# Redesigning a nanobody against POP5, one variant at a time

The target is the ribonuclease P/MRP protein subunit POP5 from Caridea; the sequence shown may be one domain of it.

Target sequence: MVRFKKRYIVLEVELPPKCKKEDRLLYFSLKNKIRQLHGEYGEAAVEKGLRVKYVNEQTNIAIISVARYAFKLVASTLPFVTKISLKTLYVGASFKHSLLFIKKHHEKTLRALRVSESSVDTQKT

Starting nanobody, numbered sequentially: QVQLVESGGGLVQAEGSLRLSCLVSGDDFSDYLMGWYRQAPGKQREFVARIIFRDITNYADSVRGRFTISKDNSKKTLYLQMGSLQPEDTAVYYCRLYDDDDYWGQGTQVTVSS

A model of the two together, with the target as the first chain:
Amino acid sequence: MVRFKKRYIVLEVELPPKCKKEDRLLYFSLKNKIRQLHGEYGEAAVEKGLRVKYVNEQTNIAIISVARYAFKLVASTLPFVTKISLKTLYVGASFKHSLLFIKKHHEKTLRALRVSESSVDTQKT
Amino acid sequence: QVQLVESGGGLVQAEGSLRLSCLVSGDDFSDYLMGWYRQAPGKQREFVARIIFRDITNYADSVRGRFTISKDNSKKTLYLQMGSLQPEDTAVYYCRLYDDDDYWGQGTQVTVSS
């Protein structure tokens, strides 16, 4: 049997308020849209490889994994998901590289927020 | 290549506290995404807490405000400080390290008596 390589997609997500099962909501929103656009072929193509690895509703960041052979199908579907607003931030071949991207992304976001807001300065005294 | 060793479980009275530890073998511990899960008898394993880097945390609603996840990078140890424990917190607690394929500890039993 051929071993399947994975792709990781880092997403900016806008989840409904007080969503309790955000990983299930994201997963089924994707799967349902894949079935809508690509039929049972598309749904079967993602069944083994599509997984929500991480969702954080406070940071609005998610990581999904897909089989490499299904990446183009999933990527083409992402813009059409309507129940959850999705924006692709990064695509990579390893989970660790997705974490490194998130680290840099958070540092950039935190720096931008501090510039736009009054920041707590360190004590001068 | 990565090993997770949990400890700190035990029997505690309601409203008590415990600290769980998870010792991690690995080179880049500070960048790992790690978490705690628990499984009560007859139930599915459920998410408890997760930490990325040093301080970006996420908690299940049922433990928010009572549990605190943290890491000590010098000791390569993940912690779960559990306070205000209730009988429904009784479970086997598992440490998880997220990677291409996830790593799981063997679990540590926490029992909260009323």

The structures and binding effects described here are all computed, not measured, and could be wrong.

## 1. D99K + D102N

This variant, compared with the starting nanobody as the first reference, is predicted to be harmful, so the reference stayed in place. Both edits fell in CDR3, opposite the target's Lys53. Asp99 had bonded to that lysine through its backbone, and Asp102 had formed a salt bridge with it. Neither Lys99 nor Asn102 held a steady contact, and the neighboring Asp100 lost its hydrogen bonds to the backbone of Phe95 and, through its own backbone, to Lys6. New packing by Ile52 and Phe53 on the target's helices did not compensate. A likely reason is charge: the pair of edits removed two negative groups near a target lysine and added a positive one. The two effects cannot be separated.

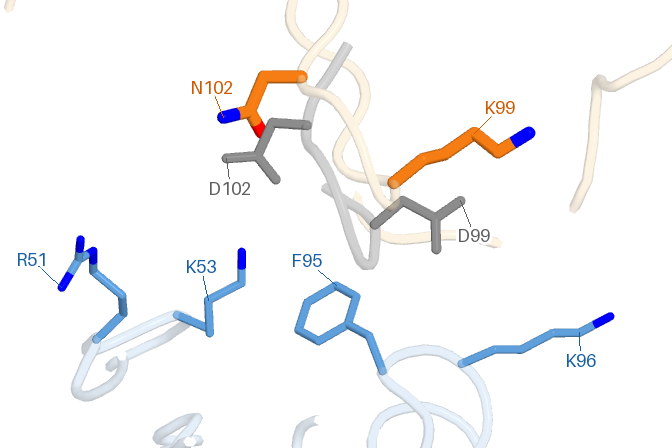
Close-up of D99K + D102N, with the old side chains in gray, the new ones in orange and the target's Arg51, Lys53, Phe95 and Lys96 in blue. Only one of the repeated predictions is pictured each time, with dashes for its possible hydrogen bonds; the discussion ignores those that don't recur across predictions.

## 2. D31R + L33D + F53L + N58W

Set against the same starting reference, this variant is expected to hurt binding badly, and it was not carried forward. In the reference, Asp31 in CDR1 paired with the target's Lys103, while Leu33 packed on Tyr54, Phe95 and Leu99. In CDR2, Phe53 packed on Leu99, Ile102 and Lys103, and Asn58 on Asn56. The variant gave no reliable model of the complex, so its new contacts are unknown. Part of the trouble may be that L33D put a charge where a greasy side chain had been, but four edits came together and none can be blamed alone.

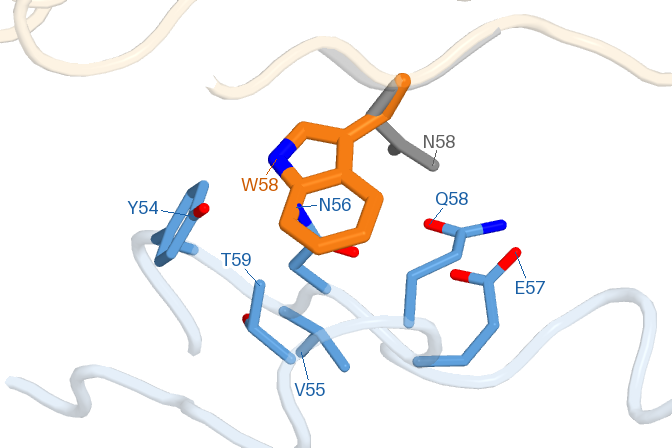
Close-up of N58W, laid onto the earlier design's position, near the target's Tyr54, Val55, Asn56, Glu57, Gln58 and Thr59.

## 3. L33F + N58Y + Y98F + D102T

Again there is a large predicted loss, and the starting nanobody remained the reference. Leu33 and Tyr98 had both packed on the target's Phe95, Asn58 on Asn56, and Asp102 had paired with Lys53. No trustworthy arrangement was predicted for the variant, so what replaced those contacts cannot be described. Thr102 carries no charge to pair with Lys53, which may have contributed; the other three edits could have done so too.

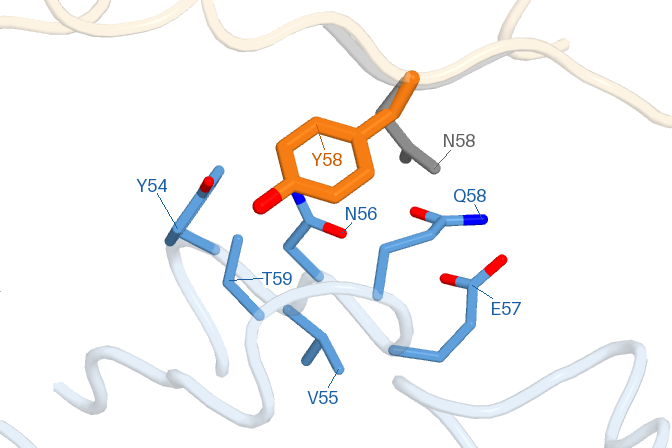
Close-up of N58Y, laid onto the earlier design's position, near the target's Tyr54, Val55, Asn56, Glu57, Gln58 and Thr59.

## 4. I56F

This single edit is predicted to be harmless, with no real change in either direction, and the reference was kept. Ile56, in CDR2, packed on the target's His106. Phe56 did the same and also reached Thr59 in a neighboring loop. Both side chains are hydrophobic, which probably explains why one could stand in for the other. Why the extra contact brought no gain is not clear from the model.

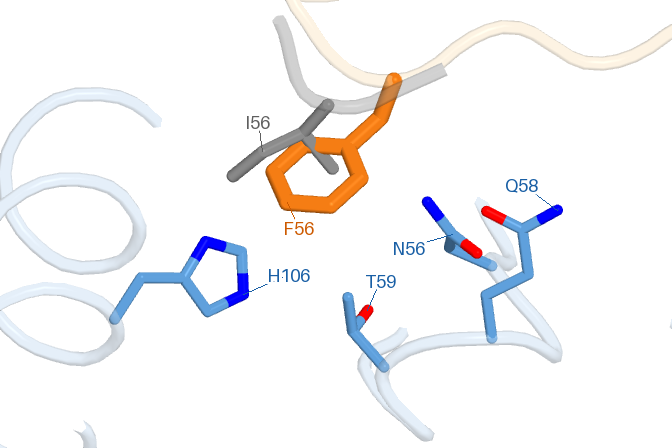
Close-up of I56F, with the target's Asn56, Gln58, Thr59 and His106.

## 5. D101E

Exchanging one acid for another in CDR3 is expected to leave binding about where it was, so the reference did not change. Asp101 had only grazed the target's Lys6, whereas the longer Glu101 formed a salt bridge with it. Since the negative charge was already present near Lys6, the edit may have altered little overall.

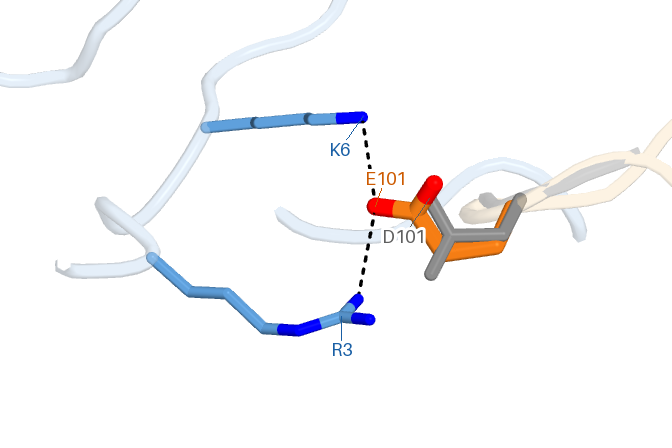
Close-up of D101E, with the target's Arg3 and Lys6.

## 6. T57H

Here too the edit is predicted to be harmless, and the starting nanobody stayed as the reference. Thr57, in CDR2, made only marginal contact with the target's Asn56 and Gln58; His57 made only marginal contact with Gln58. With so little contact at stake before or after, a small effect is unsurprising.

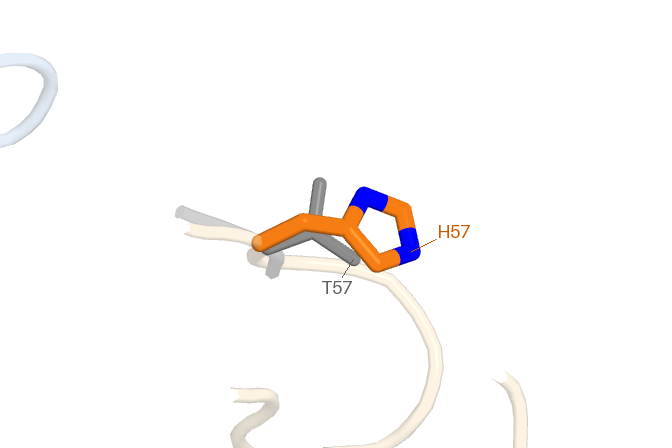
Close-up of T57H, where no target residue is close enough to be drawn.

## 7. D28Y + I52F

Together these edits are predicted to be helpful, and the variant became the new reference. The gain came despite a loss in CDR1: Asp28 had formed a salt bridge with the target's Lys96, and Tyr28 made no steady contact. In CDR2, Ile52 had lightly touched Tyr54, Leu99 and Ile102, while Phe52 packed firmly on the latter two. Phe29 also gained packing on Lys96 and Leu100, and Asp31 on Lys103, though Asn58 no longer packed on Asn56. The larger hydrophobic ring at position 52 is a plausible source of the benefit, but this pair does not isolate it.

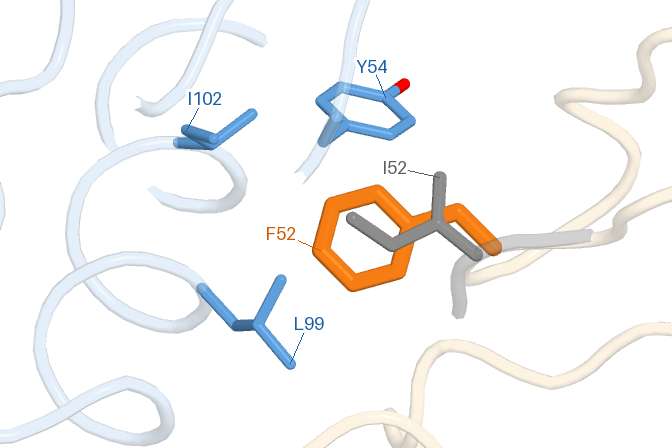
Close-up of I52F, with the target's Tyr54, Leu99 and Ile102.

## 8. Y98F

Measured against the new reference, this edit is predicted to be harmful, so it was set aside. Position 98 lies in CDR3, and both Tyr98 and Phe98 packed on the target's Phe95. The edit removes only a hydroxyl group, and the modelled contacts do not explain the loss.

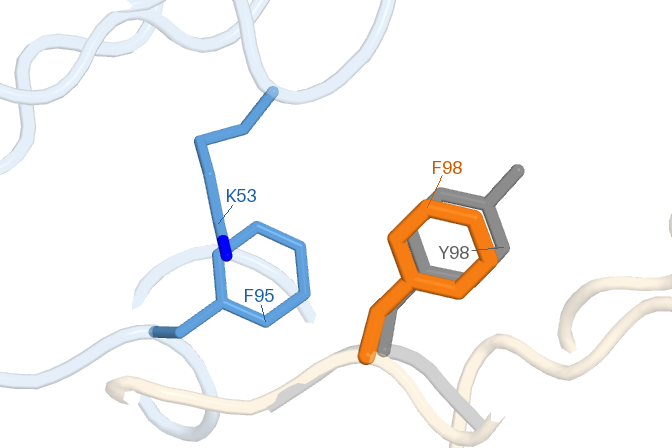
Close-up of Y98F, with the target's Lys53 and Phe95.

## 9. R50S

Replacing this CDR2 arginine is expected to help, and the variant became the reference. Arg50 had packed on the target's Tyr54 and used its side chain to hydrogen-bond to the backbone of Val55. Ser50 merely grazed Tyr54. Its neighbors did more: Asp55 gained a hydrogen bond to His106, Thr57 one from its backbone to Asn56, and Asn58 one from its side chain to the backbone of Val55. Some packing by Phe29, Asp31 and Phe53 disappeared. The smaller serine may leave room for the neighboring CDR2 residues to bond with the target strand.

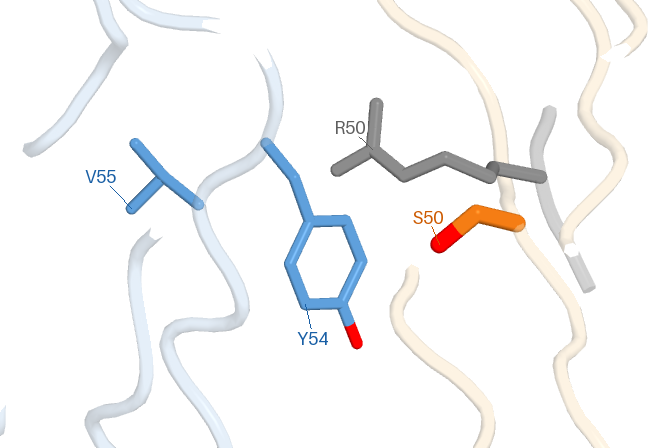
Close-up of R50S, with the target's Tyr54 and Val55.

## 10. F52K

This edit is predicted to be very harmful, and the reference was retained. Phe52 had packed on Leu99, Ile102 and Lys103 of a target helix. The variant produced no dependable model, so the contacts of Lys52 are unknown. A positive charge is probably a poor fit beside two hydrophobic residues and another lysine.

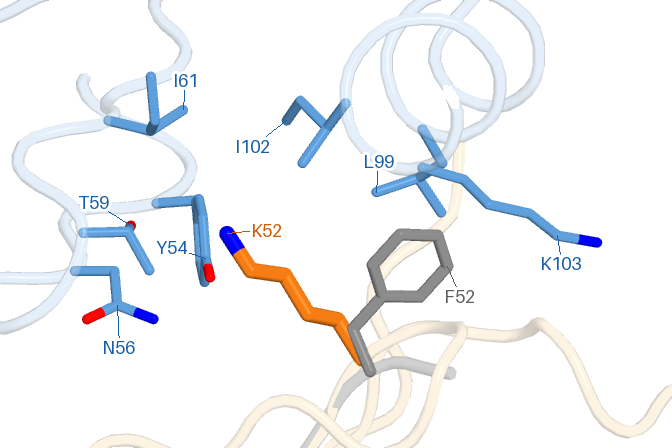
Close-up of F52K, laid onto the earlier design's position, near the target's Tyr54, Asn56, Thr59, Ile61, Leu99, Ile102 and Lys103.

## 11. M34L + T57V + Y98F + D101P

As a group, these four edits are predicted to be helpful, and the variant became the reference. Position 34, in CDR1, had no steady target contact before or after. Val57 kept the backbone hydrogen bond to Asn56, and Phe98 packed on Tyr54 and Phe95 as Tyr98 had. Pro101 lost Asp101's salt bridge with Lys6, but Asp100 formed one instead, and Asp99 gained one with Lys96. Asp100 gave up its backbone bond to Lys6 and its side-chain bond to the backbone of Phe95. The new acid–lysine pairs may account for the gain, though credit cannot be divided among the edits. Y98F had looked harmful alone in an earlier reference, so its effect may depend on its surroundings.

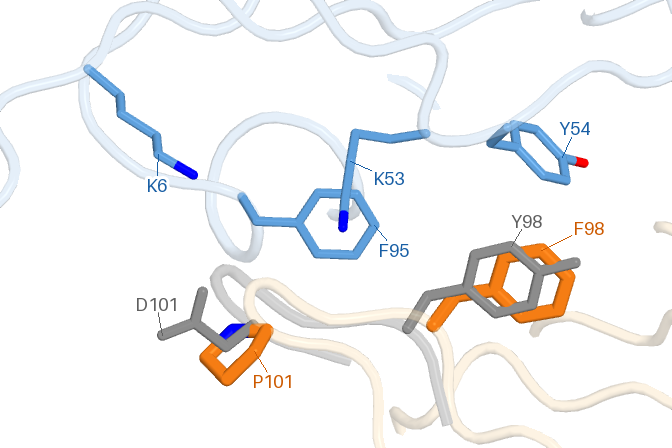
Close-up of Y98F + D101P, with the target's Lys6, Lys53, Tyr54 and Phe95.

## 12. F52I

Returning position 52 to isoleucine is expected to hurt, and the reference stood. Phe52 had packed on the target's Leu99, Ile102 and Lys103; Ile52 kept only Leu99. Binder residues Asn58 and Tyr59 gained hydrogen bonds to the target's Gln58, the latter through its backbone, without making up the difference. The smaller side chain probably covers too little of the helix.

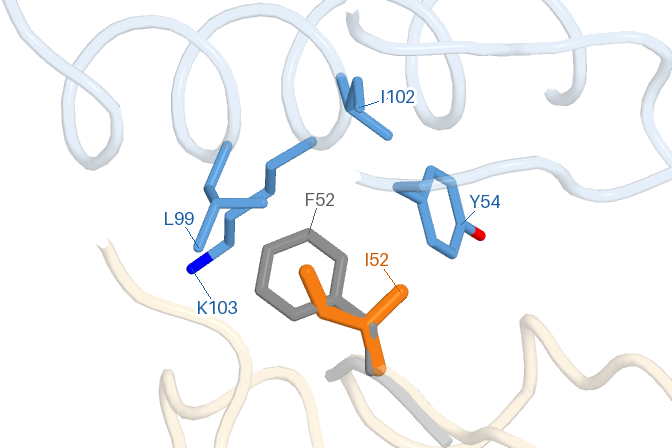
Close-up of F52I, with the target's Tyr54, Leu99, Ile102 and Lys103.

## 13. N58L + F98M

A large loss is predicted for this pair, which left the reference unchanged. Asn58 had packed on the target's Asn56 and used its side chain to hydrogen-bond to the backbone of Val55, while Phe98 had packed on Tyr54 and Phe95. The variant's complex could not be modelled reliably. Leucine's side chain cannot form the hydrogen bond that asparagine made, a likely handicap, but the contribution of F98M is not separated from it.

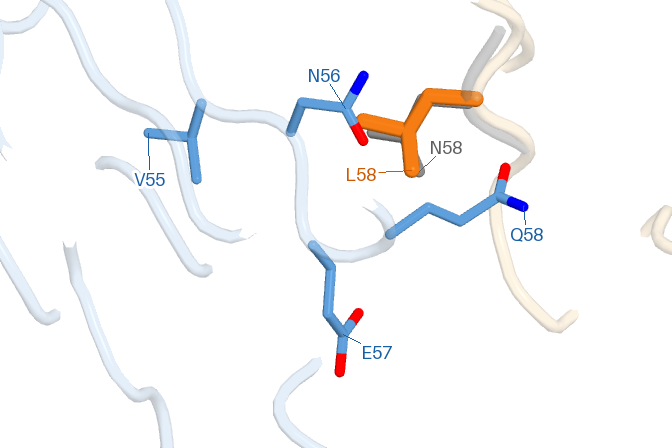
Close-up of N58L, laid onto the earlier design's position, near the target's Val55, Asn56, Glu57 and Gln58.

## 14. S50I + D102G

This combination is predicted to be very harmful and was not adopted. Ile50 packed on the target's Tyr54, which Ser50 had only grazed, but Gly102 lost Asp102's salt bridge with Lys53. Val57 and Asn58 also lost their hydrogen bonds to the target strand. A new salt bridge from Asp31 to Lys103 and packing of Phe53 on His106 did not offset this. The missing negative charge opposite Lys53 is a reasonable suspect, though S50I may share the blame.

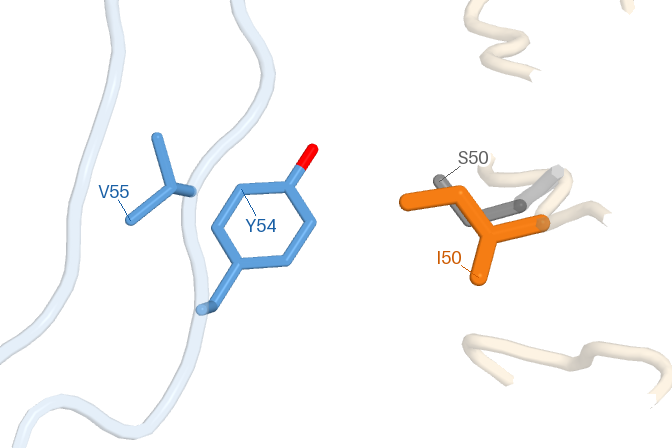
Close-up of S50I, with the target's Tyr54 and Val55.

## 15. S50R + I56V + V57T + F98Y

Binding is expected to suffer greatly from this group, so the reference held. Arg50 packed on Tyr54 and hydrogen-bonded to the backbone of Val55, yet Asn58 lost its own bond there. Val56 no longer packed on His106, Thr57 lost the backbone bond to Asn56, and Tyr98 kept Phe95 but not Tyr54. Asp55 also lost its bond to His106, while Asp31 gained a salt bridge with Lys103. The bulky arginine may have crowded out its CDR2 neighbors, but the four edits were not tested apart.

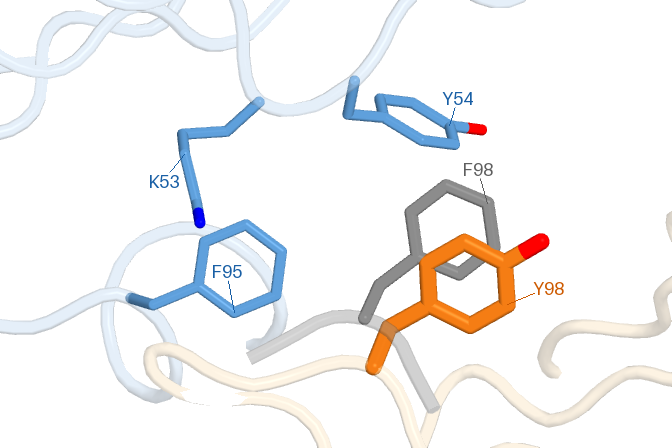
Close-up of F98Y, with the target's Lys53, Tyr54 and Phe95.

## 16. L33M

This CDR1 edit is predicted to be harmless, and the reference was kept. Leu33 and Met33 both packed on the target's Tyr54 and Leu99. The two are hydrophobic and similar in size, which probably explains the even result.

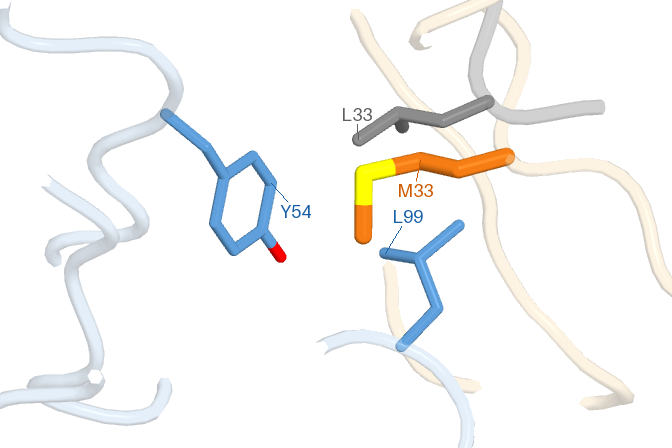
Close-up of L33M, with the target's Tyr54 and Leu99.

## 17. F53W + I56G + F98Y + D100L

The last variant is predicted to be very harmful, and it did not replace the reference. Phe53 had packed on Lys103, Ile56 on His106, and Phe98 on Tyr54 and Phe95. Asp100 had formed salt bridges with Lys6 and Lys53 and a hydrogen bond to Tyr8. No reliable model emerged to show what followed. Leu100 cannot make those polar contacts, a probable cost, but the other edits may also have contributed.

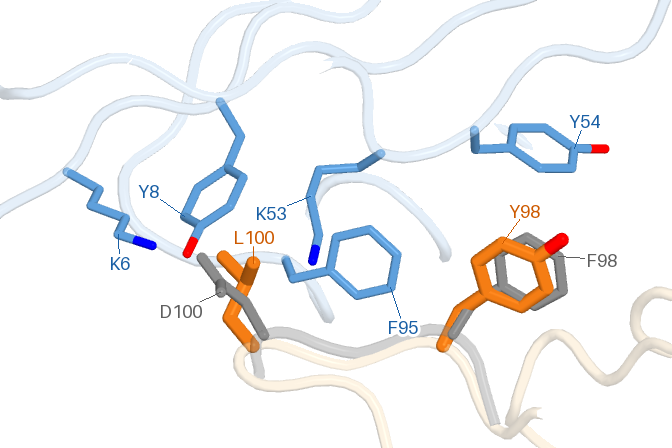
Close-up of D100L + F98Y, laid onto the earlier design's position, near the target's Lys6, Tyr8, Lys53, Tyr54 and Phe95.

## The final design

The overall best was the variant from section 11, carrying D28Y, M34L, R50S, I52F, T57V, Y98F and D101P. It is predicted to be far better than the starting nanobody.

Final nanobody: QVQLVESGGGLVQAEGSLRLSCLVSGDYFSDYLLGWYRQAPGKQREFVASIFFRDIVNYADSVRGRFTISKDNSKKTLYLQMGSLQPEDTAVYYCRLFDDPDYWGQGTQVTVSS

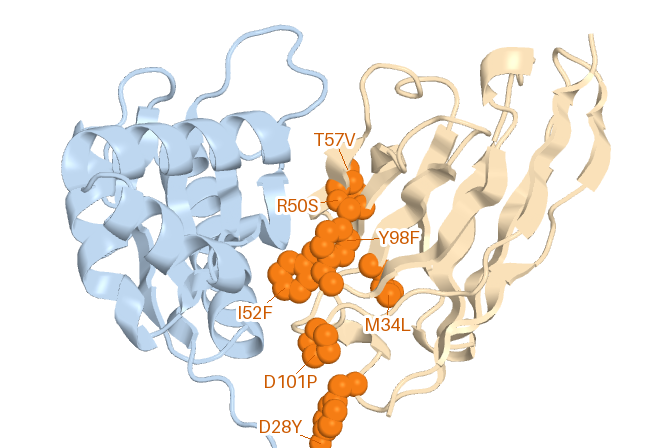
The whole final complex, with the target in pale blue, the binder in pale orange and the side chains that differ from the start as orange spheres.

## What this target wants from a binder

The predictions favor a hydrophobic patch flanked by acids. The clearest lesson is at position 52, where phenylalanine covers Leu99, Ile102 and Lys103 on the target helix: isoleucine and lysine were each predicted to be worse when tested alone. Position 33 also favors a hydrophobic side chain, with leucine and methionine interchangeable. At 56, isoleucine and phenylalanine both serve against His106; valine and glycine appeared only in harmful groups.

In CDR3, the predictions favor keeping acids at 99, 100 and 102, facing the target's Lys6, Lys53 and Lys96. Every variant that replaced one was harmful, though always alongside other edits. Position 101 is more tolerant. At 98, an aromatic residue packs on Phe95, but the choice between tyrosine and phenylalanine seems to depend on context.

Along the target strand, a small serine at 50 is favored over arginine, and asparagine at 58 is worth keeping for its bond to the backbone of Val55. Tryptophan, tyrosine and leucine at 58 all appeared in strongly harmful groups, so the warning is consistent but not isolated.

What to avoid, then, is positive charge facing the target's lysines, loss of the CDR3 acids, and small or charged side chains at position 52.